The starting design is a nanobody that sits against the sulfurtransferase TusD using all three of its binding loops (CDRs) and part of its framework.

Target sequence: MSALKYCLLVTGPAYGTQQASSAYQFAQAVVGAGHHLVSIFFYREGVLNANQLTAPASDEFDLVRAWQQLAAEQAVTLNVCVAAALRRGITDQHEAEQLNLAAANLQPGFTLSGLGALAEATLTCDRMVQF

Starting binder: QVQLVESGGGLVQAGGSLRLSCAASGFLSGDSIDHWYRQAPGKEREWVAAIFGEEDDIHYADSVKGRFTISRDNAKNTVYLQMNSLKPEDTAVYYCNVLALESIIESEQYWGQGTQVTVSS

The predicted pose of the binder on its target:
Amino acid sequence: MSALKYCLLVTGPAYGTQQASSAYQFAQAVVGAGHHLVSIFFYREGVLNANQLTAPASDEFDLVRAWQQLAAEQAVTLNVCVAAALRRGITDQHEAEQLNLAAANLQPGFTLSGLGALAEATLTCDRMVQF
Amino acid sequence: QVQLVESGGGLVQAGGSLRLSCAASGFLSGDSIDHWYRQAPGKEREWVAAIFGEEDDIHYADSVKGRFTISRDNAKNTVYLQMNSLKPEDTAVYYCNVLALESIIESEQYWGQGTQVTVSS
């Protein structure tokens, strides 16, 4: 049986709903089942999963850093929609400089990307699952 | 089930304009991302433009930025691609795609059958 290629679309924030935590659990299950998790695309409120300034309580699961660790361990590309991110106050150094913003706050391990990255995943992955 | 029908393709001289339409029939509830793709002979299908209807987020491939405009008429369930300043390199079959954004389930996507655009000398 051939391994499948998965892409996830995450539209919920890191906290306040179960969308992103469910996506993270699903990602671990995909990898654990021997499938290939190619990329995760964060859109709408999902861009908040990439906010470096997220500081959960000591007894809460640190989902932002969990995503970073997943990307490093499994070579998963973490794409963050640039337009949705900037609208919600998430930016990298490059965009912050281009827009004369005060600071950058994109969590390491995430990349600002356009919808073209999602469109390409639509063409190349065997499964696309939304949260 | 949603079905998509593209129209508006044809033969046009370089520098000319065409307007493509993608009409959706059937029921589509919730959010969606509407895309235009194209495929030239002997090449892989490539993304051209995308629009998120609810947030009016619009994105273009670099190769068409400034020349093409995507828009959506929600009352008619129709997505448009206005193509201006056409070049021979724009010759391709153009496909619309709708990615339905659902709750925690496998996302549904729908493809049209394509409409041919040919840009001559």

Residues are numbered sequentially along each chain, not by an antibody scheme. The binder's CDR1 and CDR2 bring acidic side chains to target R44 and R87, while framework residues Y37, W47 and W111 cover the target helix running from L115 to L123. CDR3 lies along the target's last strand, at M128 to F131.

All structures and binding effects here are computed, not measured. Each variant is compared with the baseline, the best design so far.

## L101A and E102D

Do L101A and E102D in CDR3 make this nanobody a weaker binder?

Prediction: Yes, far weaker. In the baseline, L101 rests against target Q130 and E102 makes a backbone hydrogen bond to it. The variant cannot be placed on the target with confidence, so there are no new contacts to inspect, and neither swap can be singled out.

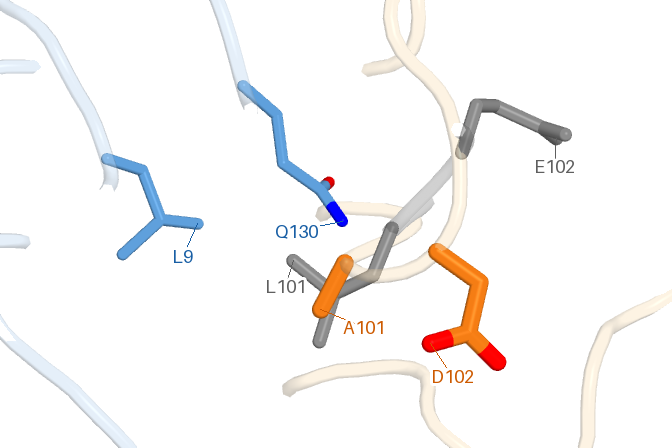
L101A and E102D near target L9 and Q130, with old side chains gray, new ones orange and target residues blue. Only one of the repeated predictions is pictured each time, with dashes for its possible hydrogen bonds; the text counts only contacts that most of the models share.

## S103P, I104F and I105S

Would you expect S103P, I104F and I105S in CDR3 to loosen the binder's hold?

Prediction: No, they tighten it greatly, and all three enter the baseline. P103 settles against target F131. F104 keeps isoleucine's contact with F131 and also reaches target Q19. Both F104 and S105 form new backbone hydrogen bonds with target Q130, which the old S103 and I105 only brushed. Better pairing with the target strand probably contributes, though the credit belongs to the group.

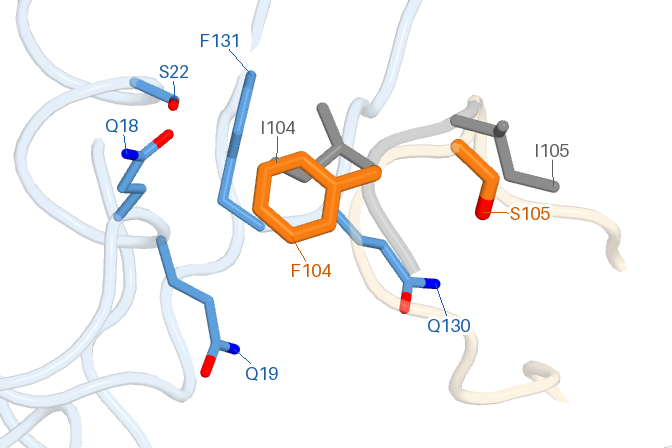
I104F and I105S beside target Q19, Q130 and F131.

## F104G

What is your verdict on F104G: a help, a hindrance, or neither?

Prediction: A hindrance, so F104 stays. Glycine keeps the backbone bond to target Q130 but loses the ring's contacts with Q19 and F131. This single swap suggests that the side chain matters, though glycine's flexibility may also cost something.

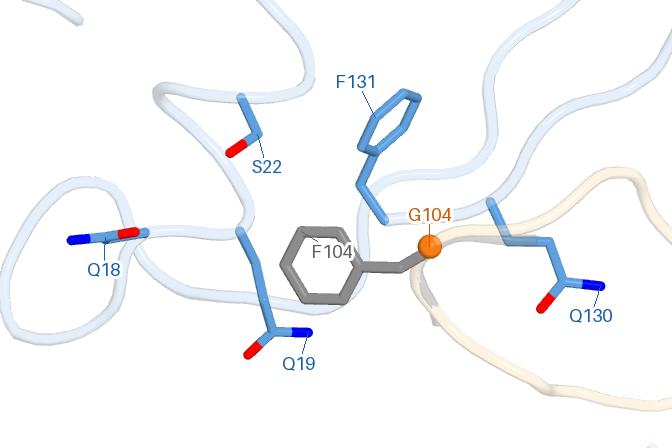
F104G beside target Q19, Q130 and F131.

## E55D and D57F

Would you expect E55D and D57F in CDR2 to help the binder engage its target?

Prediction: No, they should hinder it. Binder E55 forms salt bridges with target R87 and R88, while the shorter D55 reaches only R87. F57 touches target A83 but gives up aspartate's hydrogen bond to Y43 and salt bridge to R87. That looks like a poor trade on a positively charged surface, and both swaps are dropped.

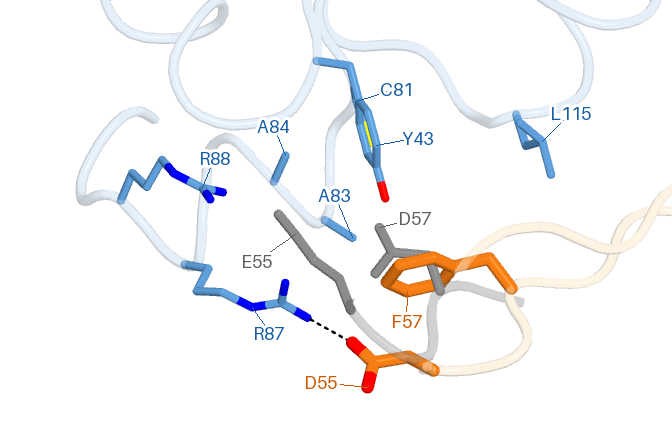
E55D and D57F among target Y43, A83, R87 and R88.

## L101T, E102H and E106Y

Do L101T, E102H and E106Y in CDR3 weaken binding?

Prediction: Yes, it is weaker, and the baseline stands. T101 engages target L9 and Q130 more closely than leucine does, but H102 loses the backbone bond to Q130. Y106 lies against target R127 and V129, replacing glutamate's salt bridge to R127. The lost polar contacts may outweigh the gains.

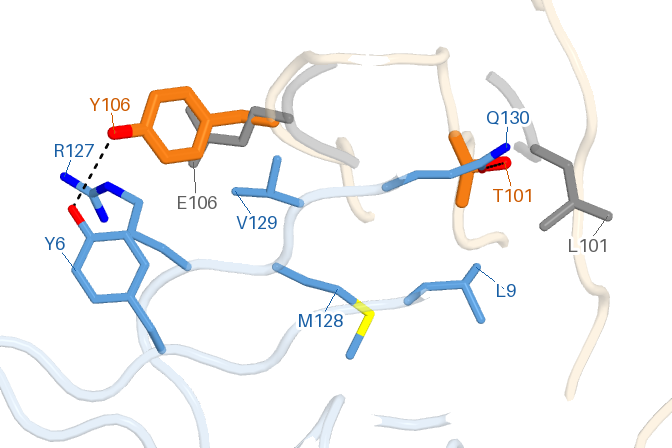
L101T and E106Y near target L9, R127, V129 and Q130.

## A50R and P103T

Would you expect A50R in CDR2 and P103T in CDR3 to loosen the hold?

Prediction: Yes, greatly, and neither is kept. In the baseline, A50 sits against target L115 and P103 against target F131. No reliable binding arrangement emerges for the variant. A long, charged arginine plausibly fits badly beside that leucine, but the loss of proline could contribute too.

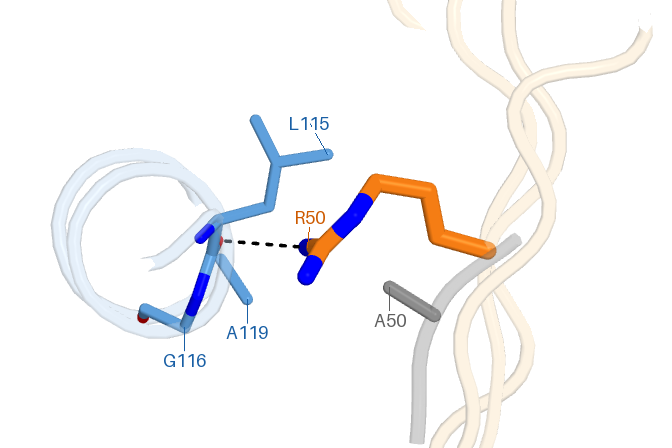
A50R beside target L115, G116 and A119.

## D31N and E54L

Are D31N in CDR1 and E54L in CDR2 a help, a hindrance, or neither?

Prediction: A large help, and both carry forward. By this stage D31 has no stable target contact, whereas N31 hydrogen-bonds to target R44. L54 gives up glutamate's salt bridge to R44 and finds no steady partner, but binder E55 picks up a bridge to that arginine. The benefit may come from a better arrangement of partners around R44.

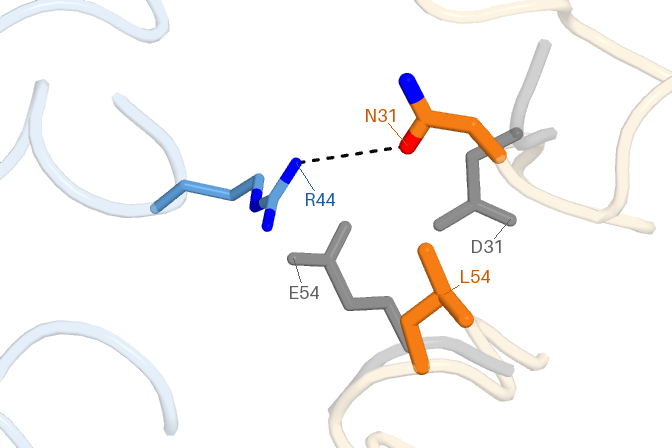
D31N and E54L around target R44.

## F104A and S107A

Should F104A and S107A in CDR3 help the binder engage?

Prediction: No, they should hinder it severely, so the baseline holds. Both alanines keep their backbone bonds to the target strand. However, A104 loses the ring's contacts with target Q19 and F131, and A107 lacks the hydroxyl that bonds to target Q130 and the M128 backbone. Backbone pairing alone appears unable to make up for these side chains.

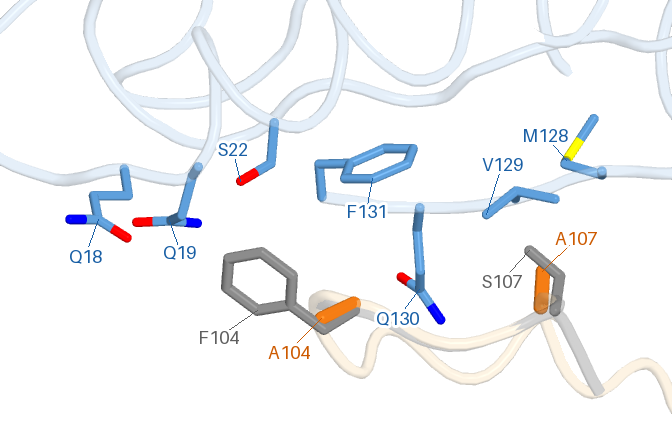
F104A and S107A near target Q19, M128, Q130 and F131.

## F52D

Does F52D in CDR2 make the nanobody a weaker binder?

Prediction: No, a stronger one, and it becomes the baseline. Phenylalanine leans on target Y43 and R44. Aspartate still touches Y43, and adds a hydrogen bond to it and a salt bridge to R44. A carboxylate seems to suit this pair better than a ring, since it can satisfy both a hydroxyl and a positive charge.

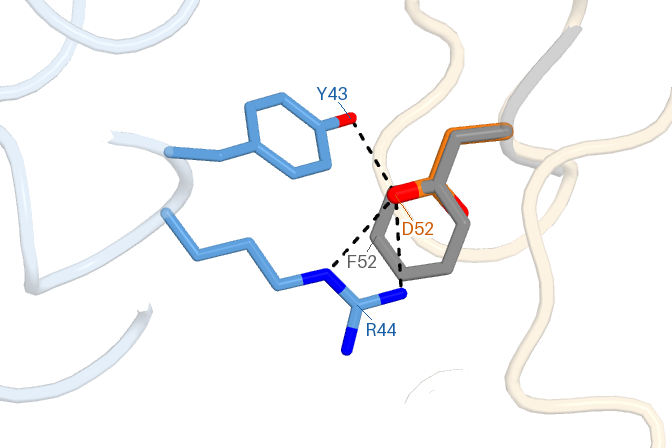
F52D beside target Y43 and R44.

## A50M

Would you expect A50M in CDR2 to loosen the binder's grip?

Prediction: Yes, by a lot, so alanine stays. Either residue touches target L115, but with methionine, binder I33 loses its contact with L115 and binder H35 loses target A119. Despite some new contacts elsewhere, the larger side chain probably disturbs the fit against the helix. Limited room would also fit the result for the variant containing A50R.

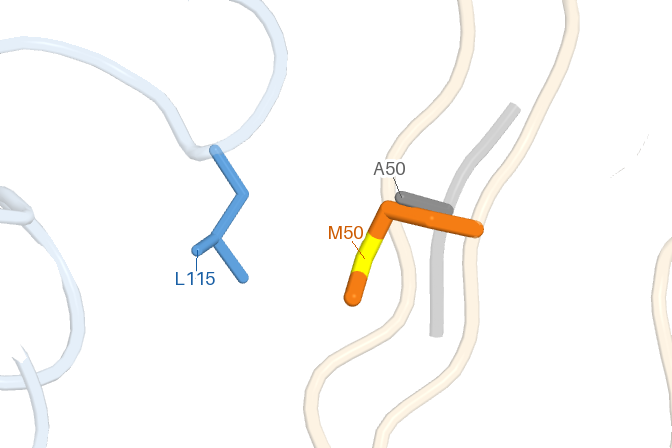
A50M against target L115.

## I33V, E102R and S107V

How would you call I33V in CDR1 with E102R and S107V in CDR3: help, hindrance, or neither?

Prediction: A hindrance, and none is kept. The smaller V33 only grazes target Y43 and L115, where isoleucine sits snugly. V107 keeps its backbone pairing with target M128 but loses serine's other hydrogen bonds. R102 preserves the backbone bond to target Q130, so the visible losses lie mainly with the other swaps, though the charge reversal may matter too.

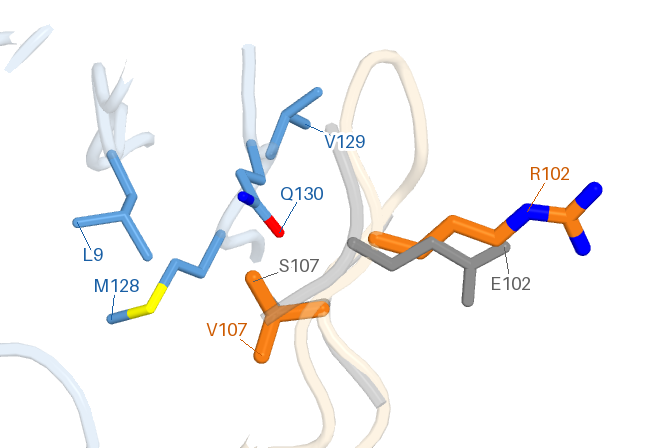
E102R and S107V near target L9, M128 and Q130.

## D52S

Would you expect D52S in CDR2 to improve engagement?

Prediction: No, it should hinder it, and D52 remains. Serine keeps the hydrogen bond to target Y43, but loses the close packing there and the salt bridge to target R44. Together with F52D, this suggests that negative charge is what sets aspartate apart at this position.

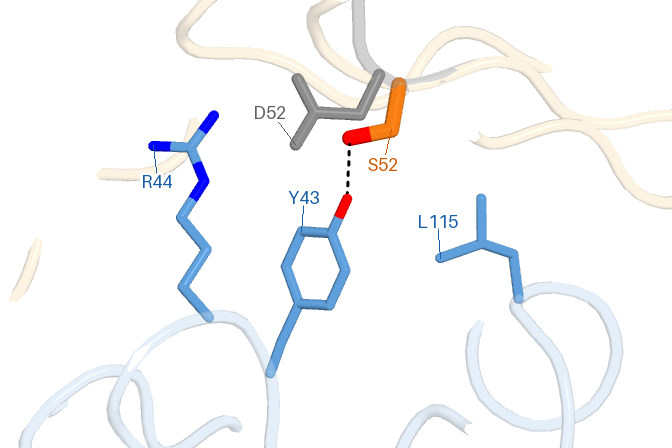
D52S near target Y43, R44 and L115.

## L54D, I58R and F104G

Do L54D and I58R in CDR2, combined with F104G in CDR3, weaken binding?

Prediction: Yes, it is weaker, and all three are dropped. D54 gains a salt bridge to target R44, which leucine hardly reaches, and binder position 58 has no stable contact either way. G104 loses the ring's contacts with target Q18, Q19 and F131. That is the likeliest cause, since F104G is also unfavorable alone.

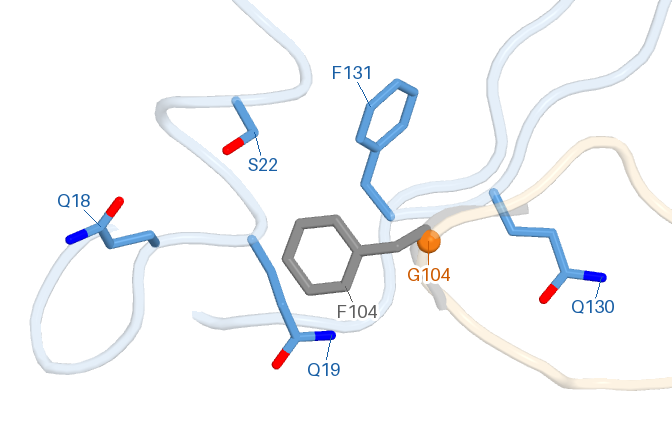
F104G beside target Q18, Q19 and F131.

## L101D, E102Q and E106Q

Would you expect L101D, E102Q and E106Q in CDR3 to loosen the hold?

Prediction: Yes, it loosens, leaving the baseline in place. D101 turns leucine's glancing contact with target R44 into a salt bridge, and Q102 keeps the backbone bond to target Q130. But Q106 loses the bridge to target R127, and the binder's other contacts around R44 shift. An extra partner for R44 apparently does not repay these changes.

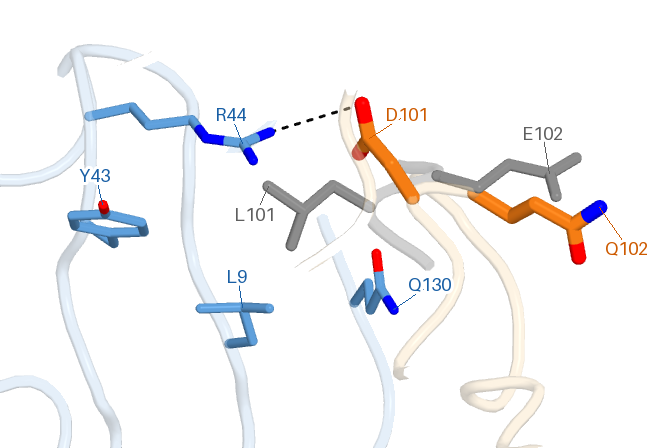
L101D and E102Q near target L9, Y43, R44 and Q130.

## P103V

What is your verdict on P103V in CDR3: a help, a hindrance, or neither?

Prediction: Neither, really, so proline stays. Valine keeps the contact with target F131 and loses the one with Q19. Proline's rigid ring therefore seems dispensable here if another compact, nonpolar side chain takes its place.

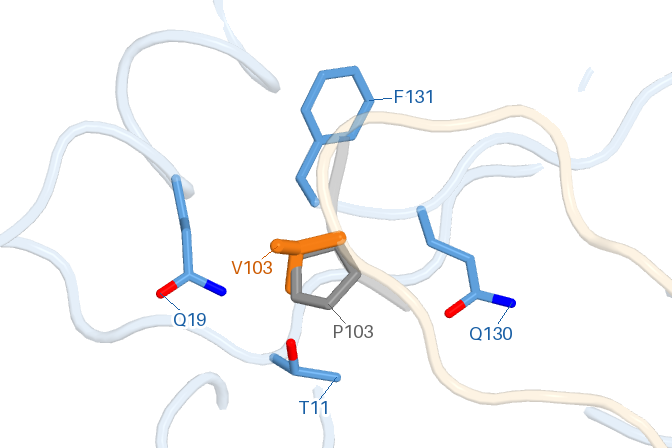
P103V near target T11, Q19 and F131.

## D56G

Would you expect D56G in CDR2 to help the binder engage?

Prediction: No, engagement seems unaffected, and the swap is not adopted. Neither residue has a steady target contact, which may explain the tolerance even though a few contacts shift elsewhere. Binder neighbors E55 and D57 both reach target R87, so adjacent acids can have very different roles.

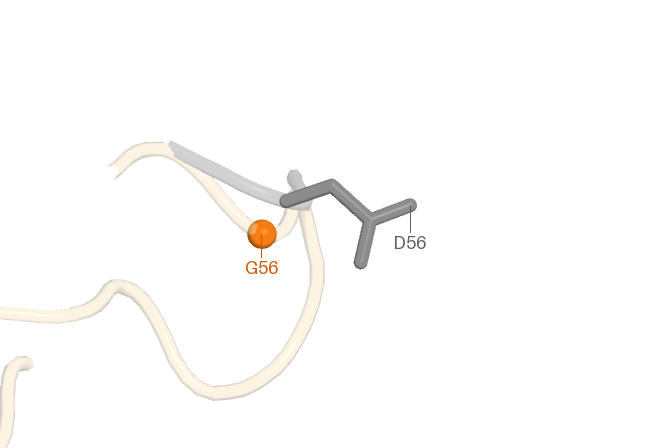
D56G, with no target residue close enough to be drawn.

## L99W

Does L99W in CDR3 make the nanobody a weaker binder?

Prediction: Yes, weaker, so leucine stays. L99 rests on target L118, and tryptophan reaches L9 and M128 as well. Meanwhile, binder S107 loses its hold on target Q130, and binder W111 loses target L123. The bulky ring may win its own contacts at the expense of the surrounding fit.

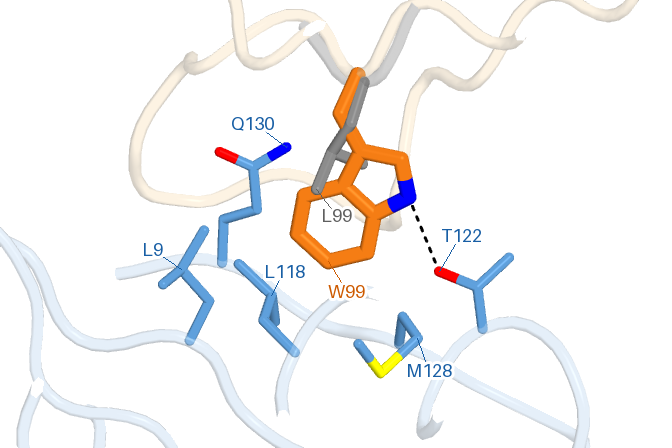
L99W among target L9, L118, M128 and Q130.

## What this target wants

The best design carries D31N, F52D, E54L, S103P, I104F and I105S. It is predicted to bind far better than the start, with a confidently modelled interface.

Final binder: QVQLVESGGGLVQAGGSLRLSCAASGFLSGNSIDHWYRQAPGKEREWVAAIDGLEDDIHYADSVKGRFTISRDNAKNTVYLQMNSLKPEDTAVYYCNVLALEPFSESEQYWGQGTQVTVSS

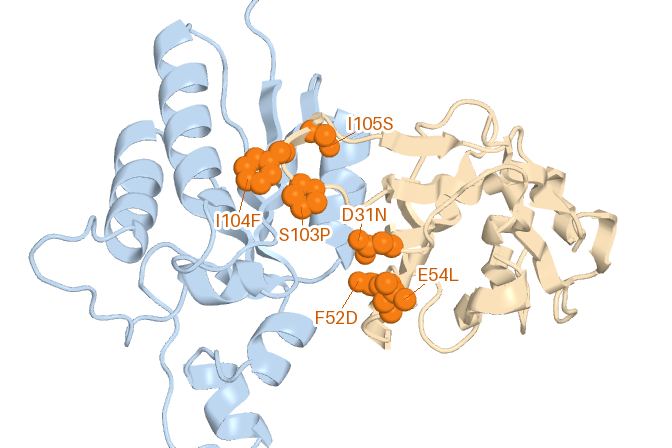
The whole final complex, with the target pale blue, the binder pale orange and side chains that differ from the start as orange spheres.

Along the target strand from R127 to F131, the predictions favor a CDR3 that pairs backbone to backbone and adds suitable side chains. These are an aromatic ring at binder position 104 and a compact nonpolar residue at 103. An acid at 106 and a serine at 107 also look useful, though that evidence comes from combined swaps.

Around target Y43, R44, R87 and R88, they favor well-placed polar partners: binder D52 most clearly, along with N31, E55 and D57. Against the target helix, the best design keeps its framework aromatics Y37, W47 and W111, which no variant tests, plus nonpolar I33 and L99 and a small A50.

The predictions argue against adding bulk at binder positions 50 or 99, stripping the ring from 104, or removing the charge at 52. They also caution against judging a swap by its new contacts alone, since a local gain can come with losses elsewhere in the interface.